Designing a minibinder against YigI

A tyrosine on a helix near the target's N-terminus is the landmark of this site, offering both an aromatic ring and a hydroxyl. Around it lie leucines, acidic side chains, a loop histidine and strands bearing valines. The target is YigI, a bacterial medium/long-chain acyl-CoA thioesterase.

Target sequence: MNPPQTLPPYAHLLGCTIERTPDGVPELILPFADDVIGRPGFLHGGAIAGLLEVAAIAMLAHGLEEEGGGRIKPVTVTVDFMRGGRDHTTRAAARIVRLGRRIANVEAIAWQDDRDRPIAAARMTYRISRPEPVLSE

Starting binder, 64 residues: SKIKDLFYDDDPMVTLTEEEFKEAAKEHLKNGGTKRSALIKGYSFARSKNLSLEELEKMVDSVS

Structure prediction before any mutation:
Amino acid sequence: MNPPQTLPPYAHLLGCTIERTPDGVPELILPFADDVIGRPGFLHGGAIAGLLEVAAIAMLAHGLEEEGGGRIKPVTVTVDFMRGGRDHTTRAAARIVRLGRRIANVEAIAWQDDRDRPIAAARMTYRISRPEPVLSE
Amino acid sequence: SKIKDLFYDDDPMVTLTEEEFKEAAKEHLKNGGTKRSALIKGYSFARSKNLSLEELEKMVDSVS
């Protein structure tokens, strides 16, 4: 299966892959590899932040499919680093907090062994540009 | 220096100036680090400065 075309270019650079839960929600997987290491045995914070944003964009793109799609432009992101990422596979997932006409708010978490103990969490604001609606009389 | 260690710790580099990021990237490359690794690790710096991946790549190229 080819990677989804909805992933941003950074997702390919980062080397993450995508799975879907039984209810279709995307989940990102980042293998532990040399290019994502900060200090020995620990993930670099930049890589964790990037993974969180890929998860957020993937979730927002998923939510927009039911509405005919749209272009996603980042506005803001805030990341809370809760604990160091260890030399394990890292997962990330997101939820849409609000999907408005032009603005969406999304939250993401990243975890390794235990989703209830995430290594980091983020909240994002995105601008959405949708295809113009069909005019009717 | 503290700047030269940034690519080898878990700091997301969001507080760096462009000059500081360039110094860290230069040291990373000098020490055998890859361009790919610099771009991966520099993502949050780029987001903090509203830079595209292409602009981040040019910045890393400038210190190669």
């Amino acid at each position: 299966m080819n990677p989804p075309q909805t992933l941003p270019p950074y997702a390919h650079l980062l080397g993450c892959t995508i799975e879907r839960t039984p209810d279709g929600v995307p989940e990102l997987i980042l293998p532990f590899a040399d290019d994502v290491i900060g200090r020995p045995g620990f993930l670099h914070g930049g890589a964790i932040a990037g993974l969180l944003e890929v998860a957020a964009i993937a979730m927002l793109a998923h939510g927009l499919e039911e509405e005919g799609g749209g272009r996603i432009k980042p506005v803001t992101v805030t990341v809370d680093f809760m604990r160091g990422g260890r030399d394990h596979t890292t997962r990330a997932a997101a939820r849409i907090v609000r999907l408005g006409r032009r603005i969406a708010n999304v939250e993401a978490i990243a975890w390794q062994d235990d989703r209830d103990r995430p290594i980091a969490a983020a909240r994002m604001t995105y601008r959405i540009s949708r295809p113009e609606p069909v005019l009717s009389e | 220096s503290k700047i030269k260690d940034l690519f080898y710790d878990d700091d997301p580099m969001v507080t760096l100036t462009e000059e500081e990021f360039k110094e860290a990237a230069k040291e990373h490359l000098k020490n055998g680090g890859t361009k790919r690794s610099a771009l991966i690790k520099g993502y949050s710096f780029a987001r903090s400065k509203n830079l595209s991946l292409e602009e981040l790549e040019k910045m890393v190229d400038s210190v190669s």

All structures and binding outcomes here are computed, with no measured affinity behind them. Substitutions are always in the binder, and each variant is made from, and compared with, the best design so far.

1. Is the I40Q, Y43I variant predicted to bind more tightly than the starting design? Result: No, predicted binding is far weaker. Both positions lie on binder helix 3. I40 packs against the target's L13, L14, D35, V36 and A47, while Y43 lies against its Y10, A49 and G50 and hydrogen-bonds to its E53. The variant has no reliable pose, and the effects of the two substitutions cannot be separated.

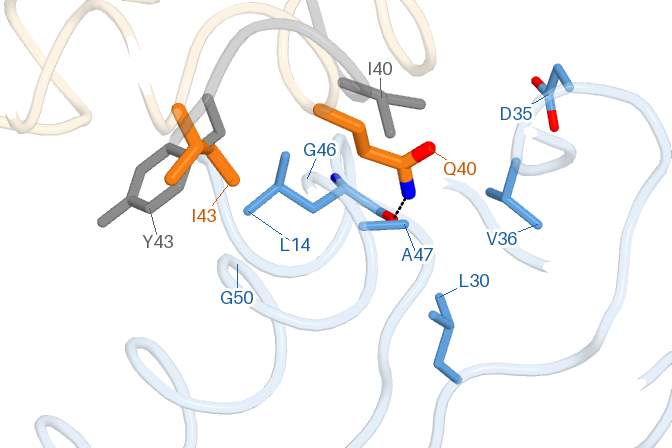
I40Q and Y43I near the target's L14, D35, V36 and G50, with old side chains gray, new ones orange and target residues blue. Throughout, dashed lines are the polar contacts of just the one model drawn; the text goes by what most predictions agree on, which may be fewer bonds.

2. If F7E and R47M were the only differences, would predicted binding remain the same? Result: No, it would decrease. F7, on binder helix 1, only grazes the target, but R47 on helix 3 forms a salt bridge with the target's E53 and packs against its P74 and V77. Uncharged methionine cannot keep that bridge, a possible cost, though the variant cannot be placed with confidence.

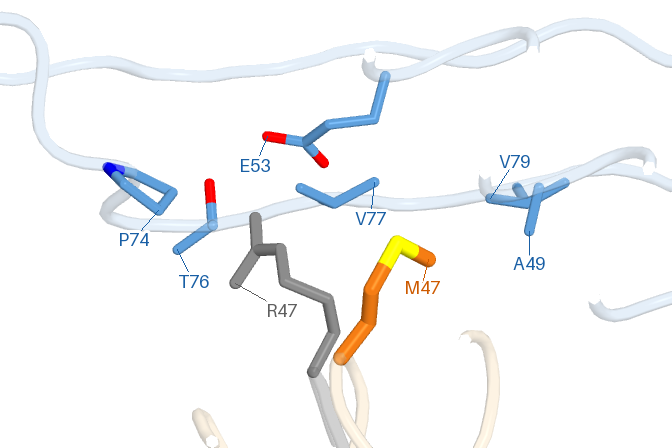
R47M near the target's E53, P74 and V77.

3. What do D11V and K41L do to the predicted strength of the complex? Result: They weaken it. The binder's loop residue D11 has a backbone hydrogen bond with the target's H44. K41, on helix 3, packs against that histidine and hydrogen-bonds to the backbone of the target's I37. Leucine's side chain cannot donate such a bond, but no dependable pose confirms this as the cause.

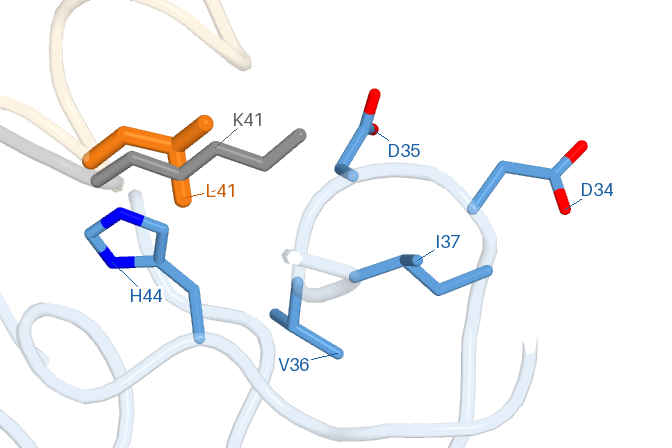
K41L near the target's I37 and H44.

4. Is the target expected to be bound less tightly after F7P and R47I? Result: Yes, less tightly, and the pose is uncertain. Isoleucine removes the charge that pairs with the target's E53, while proline may disturb binder helix 1. Either could contribute.

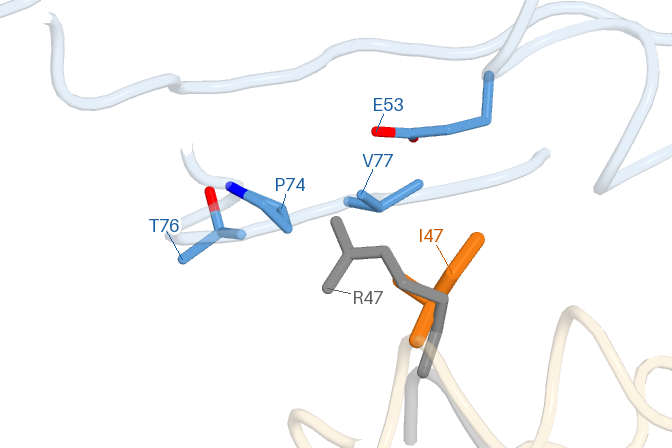
R47I near the target's E53, P74 and V77.

5. Does the D11E, S37V variant bind more tightly in the model? Result: No, predicted binding is essentially unchanged. On binder helix 3, V37 packs against the target's D35 as serine did. E11 only brushes the target's H44, losing the backbone hydrogen bond, and the binder's T34 loses its bond to D35. These bonds appear dispensable, and the starting design stays in place.

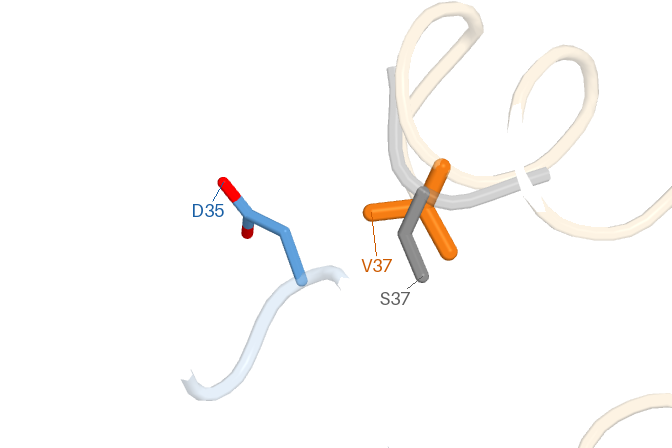
S37V beside the target's D35.

6. If R47F were the only difference, would predicted binding hold steady? Result: No, it would decrease, and no trustworthy pose emerges. This single substitution suggests that, with the rest of the starting binder unchanged, a phenyl ring does not make up for arginine's salt bridge to the target's E53.

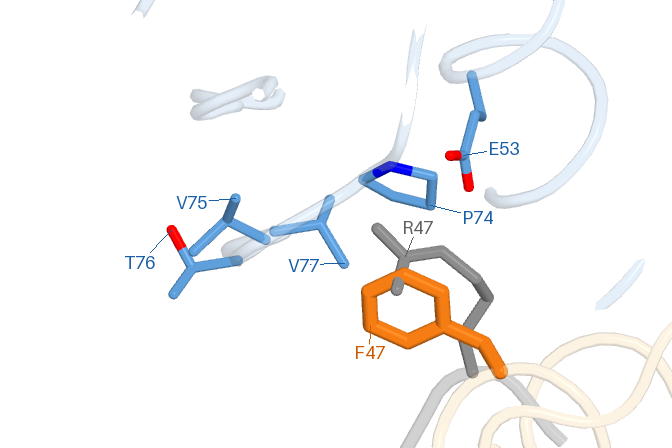
R47F near the target's E53, P74 and V77.

7. What do F7Y, D11N, L39F and I40P do to the modelled complex? Result: They weaken it greatly, leaving no credible pose. The binder's L39 and I40 both pack against the target's L13. Proline lacks a backbone NH and may distort helix 3 here, but it is only one suspect among four.

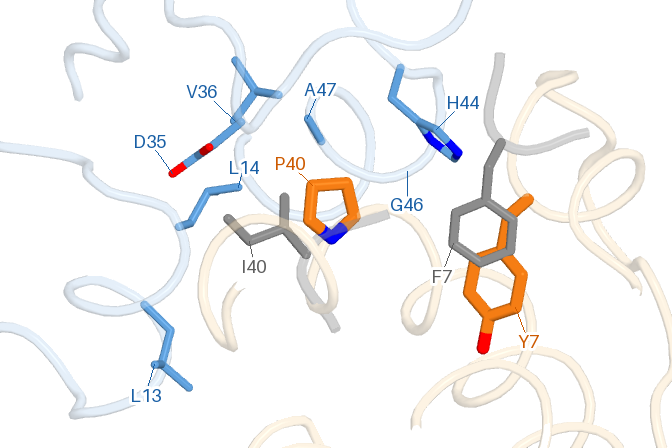
I40P and F7Y with the target's L13, L14, D35 and H44.

8. Is the target predicted to be held less tightly after M13F and R36Y? Result: Yes, less tightly. The binder's loop residue M13 rests against the target's H44. R36, on helix 3, forms a salt bridge with the target's D35 and a hydrogen bond to its L13 backbone. Tyrosine cannot supply that charge, a plausible cost, although the variant's placement is unresolved.

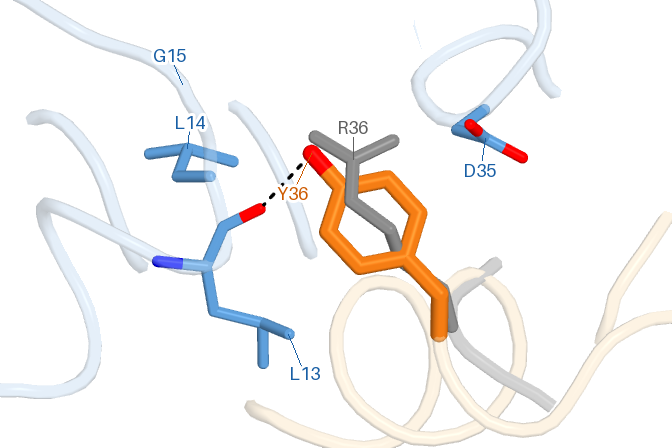
R36Y near the target's L13 and D35.

9. Is the Y43I, R47F variant expected to bind more tightly? Result: Yes, it is predicted to bind more tightly, and both substitutions are carried forward. The pose shifts. I43 gives up tyrosine's hydrogen bond to the target's E53 and packs against its Y10, L13, L14, G46 and G50. F47 trades the salt bridge for packing against the target's Y10, A49, E53 and V77. Since R47F alone was unfavorable, the smaller residue one helical turn away may let the ring settle beside Y10.

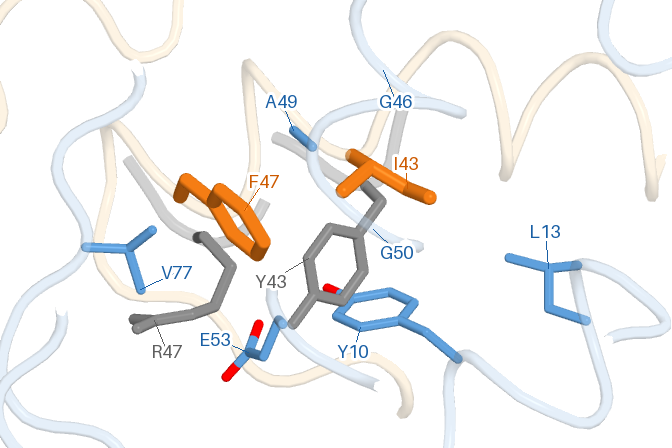
Y43I and R47F among the target's Y10, L13, G50, E53 and V77.

10. If D5N, F7S, R36V and F47W were the only differences from the best design so far, would predicted binding remain the same? Result: No, it would decrease. Binder positions 5 and 7 make little contact before or after. V36 loses the salt bridge to the target's D35 and the hydrogen bonds to its L13 and L14 backbone. W47 gains a hydrogen bond to the target's E53 but leaves its Y10 as the pose shifts. Either loss could matter.

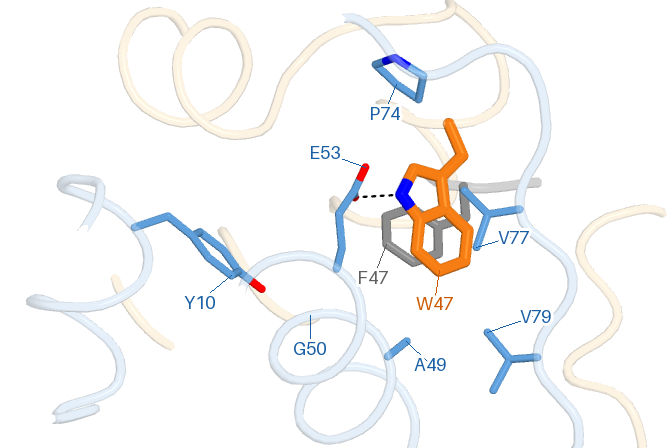
F47W near the target's Y10, E53, V77 and V79.

11. What do K41R and S44D do to the computed strength of the complex? Result: They weaken it. R41 keeps lysine's contacts with the target's I37 and H44. On binder helix 3, S44 skims the target's G45, G46 and A49, whereas D44 makes no lasting contact. Aspartate may be unwelcome near the target's acidic E53, though the contacts alone do not explain the drop.

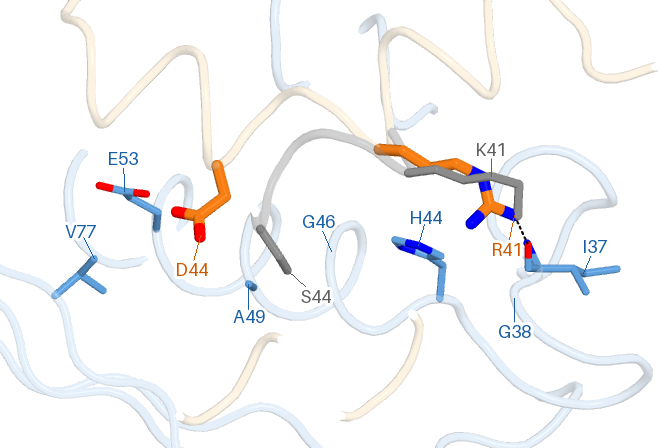
K41R and S44D near the target's I37, H44, A49 and E53.

12. Will the target be bound less tightly, in the model, after D5K, D11E, I40Q and K41R? Result: No, it is predicted to be bound far more tightly, and all four are carried forward. Q40 keeps packing against the target's L13 and L14 and adds a hydrogen bond to the L13 backbone. R41 stays against the target's H44 but loses the bond to its I37, while the binder's K5 and E11 make little or no contact. As the pose shifts, the binder's S44 bonds to the target's E53 and its A46 meets the target's Y10. This variant alone cannot apportion the credit.

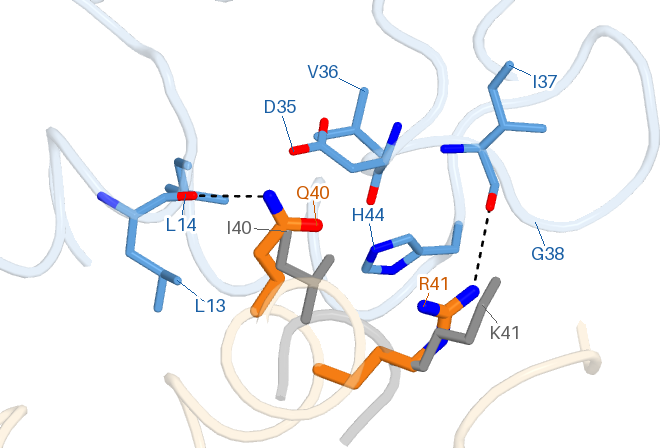
I40Q and K41R near the target's L13, L14, D35 and H44.

13. Is the Q40I variant predicted to bind more tightly than the best design so far? Result: No, predicted binding is far weaker. Isoleucine touches more of the target, including D35 and A47, but loses the hydrogen bond to its L13 backbone. The pose shifts, undoing the new contacts of the binder's S44 and A46. This reversal isolates position 40: glutamine's amide probably helps fix the pose. The benefit seems to depend on its neighbors, since variant 1 also carried Q40 and I43, but with arginine at 47.

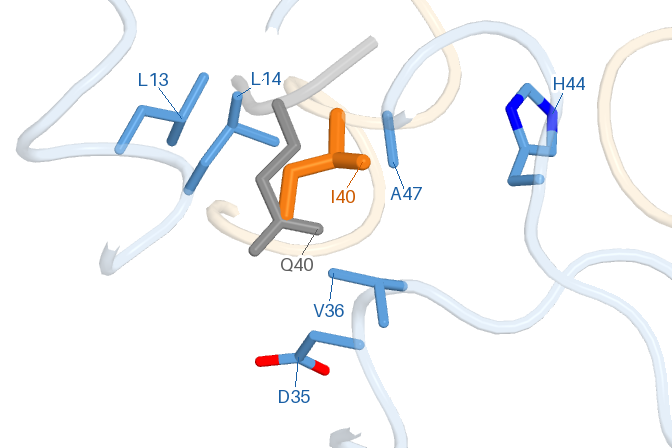
Q40I near the target's L13, L14, D35 and A47.

14. If D10G, R41K, I43Y and F47R were the only differences, would predicted binding stay level? Result: No, it would fall sharply. The binder adopts a different pose and regains its early polar contacts: G10, in a loop, with the target's G45, K41 with its I37, and Y43 and R47 with its E53. Lost are I43's packing against the target's Y10, L13 and L14, and F47's against its M1, L7, Y10, V54 and I57. That largely nonpolar surface appears worth more than the restored bonds.

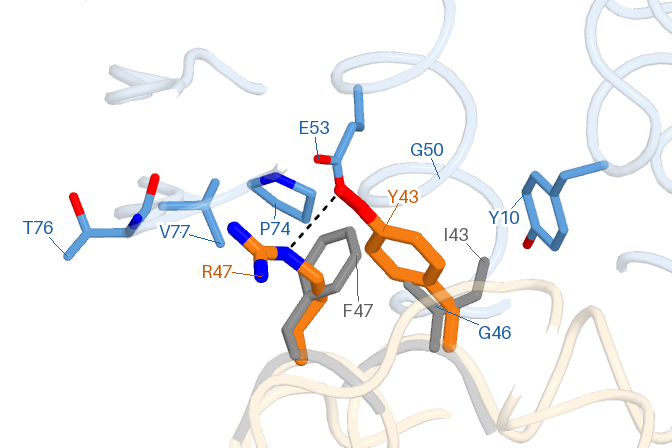
F47R and I43Y near the target's Y10, E53 and V77, with the old binder laid onto the new pose.

15. What does L56R do to the predicted strength of the complex? Result: It weakens it greatly, and no reliable pose remains. L56, on binder helix 4, has only marginal contact with the target's Y10, so its contacts do not explain the loss. A long, charged side chain might disrupt the binder's own packing or crowd the interface.

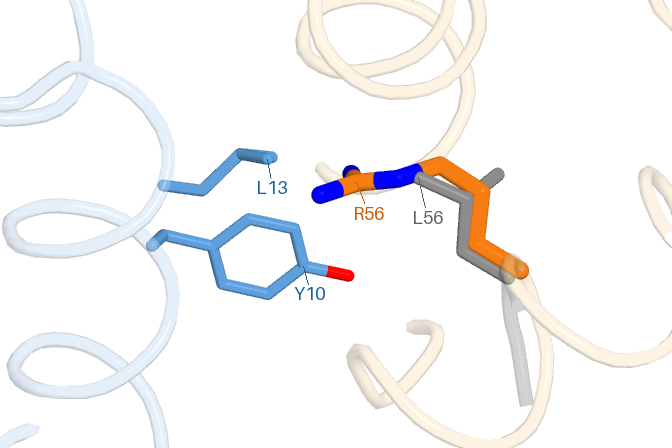
L56R near the target's Y10 and L13, with the variant laid onto the earlier design's pose.

16. Is the target expected to be bound less tightly after D10F, R36Y, F47R and S52F? Result: Yes, far less tightly, with no convincing pose. The variant removes R36's charge beside the target's D35 and F47's ring beside its Y10. It also alters two binder loop residues: D10, which grazes the target's R39, and S52, which has a backbone hydrogen bond with the target's Y10. No single cause can be assigned.

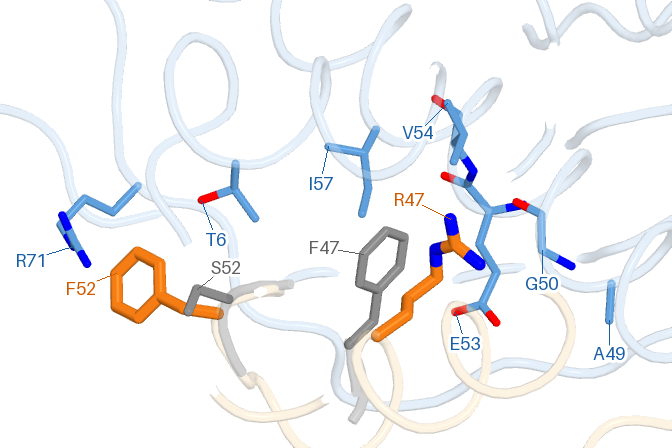
F47R and S52F near the target's T6, E53, V54 and I57, with the variant laid onto the earlier design's pose.

17. Does the S44M variant bind more tightly in the model? Result: Yes, predicted binding is tighter, and S44M is kept. Serine's hydrogen bond to the target's E53 gives way to methionine packing against its A49, V77 and V79. A long, flexible, nonpolar side chain apparently suits this patch better than serine, consistent with the weaker prediction for the variant carrying aspartate here.

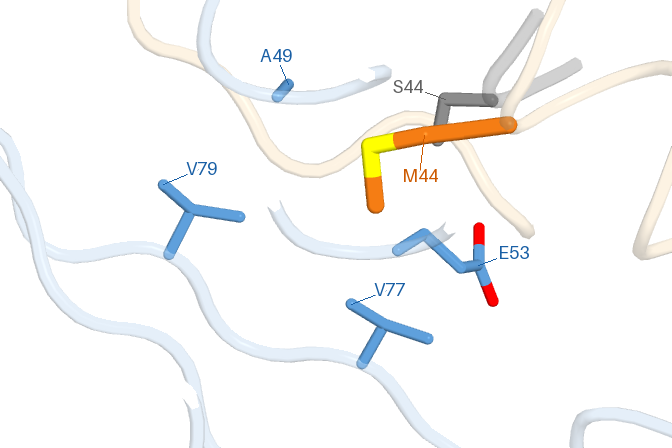
S44M near the target's A49, E53, V77 and V79.

The best design overall is variant 17, which carries D5K, D11E, I40Q, K41R, Y43I, S44M and R47F. It is predicted to bind far more tightly than the start, with a confidently modelled interface.

Final sequence: SKIKKLFYDDEPMVTLTEEEFKEAAKEHLKNGGTKRSALQRGIMFAFSKNLSLEELEKMVDSVS

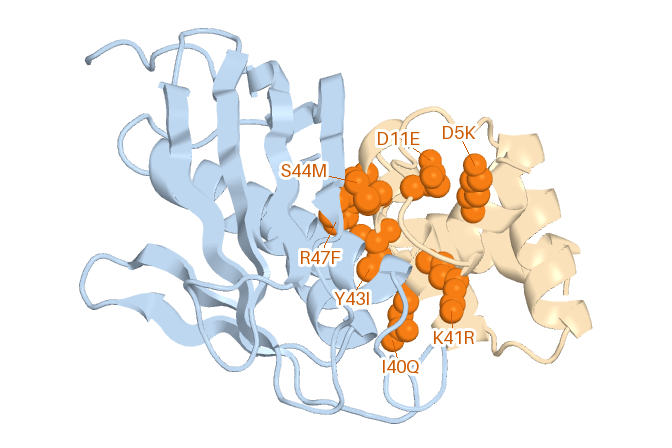
The final complex, with the target pale blue, the binder pale orange and side chains that differ from the start as orange spheres.

For this target, the predictions favor an interface carried by binder helix 3. They favor isoleucine at 43 together with phenylalanine at 47, enclosing the target's Y10 and reaching its nearby nonpolar residues, and methionine at 44 against its strand valines. With that core, they favor glutamine at 40, hydrogen-bonded to the target's L13 backbone and H44. Arginine at 36, paired with the target's D35, is retained throughout, though never tested alone. Binder residues 51 to 53 add backbone hydrogen bonds with the target's Y10.

The predictions argue against arginine at 56, a return to isoleucine at 40, and phenylalanine at 47 while tyrosine remains at 43. Less directly, they disfavor proline in the binding helix, aspartate at 44, and giving up nonpolar packing to regain polar bonds with the target's E53.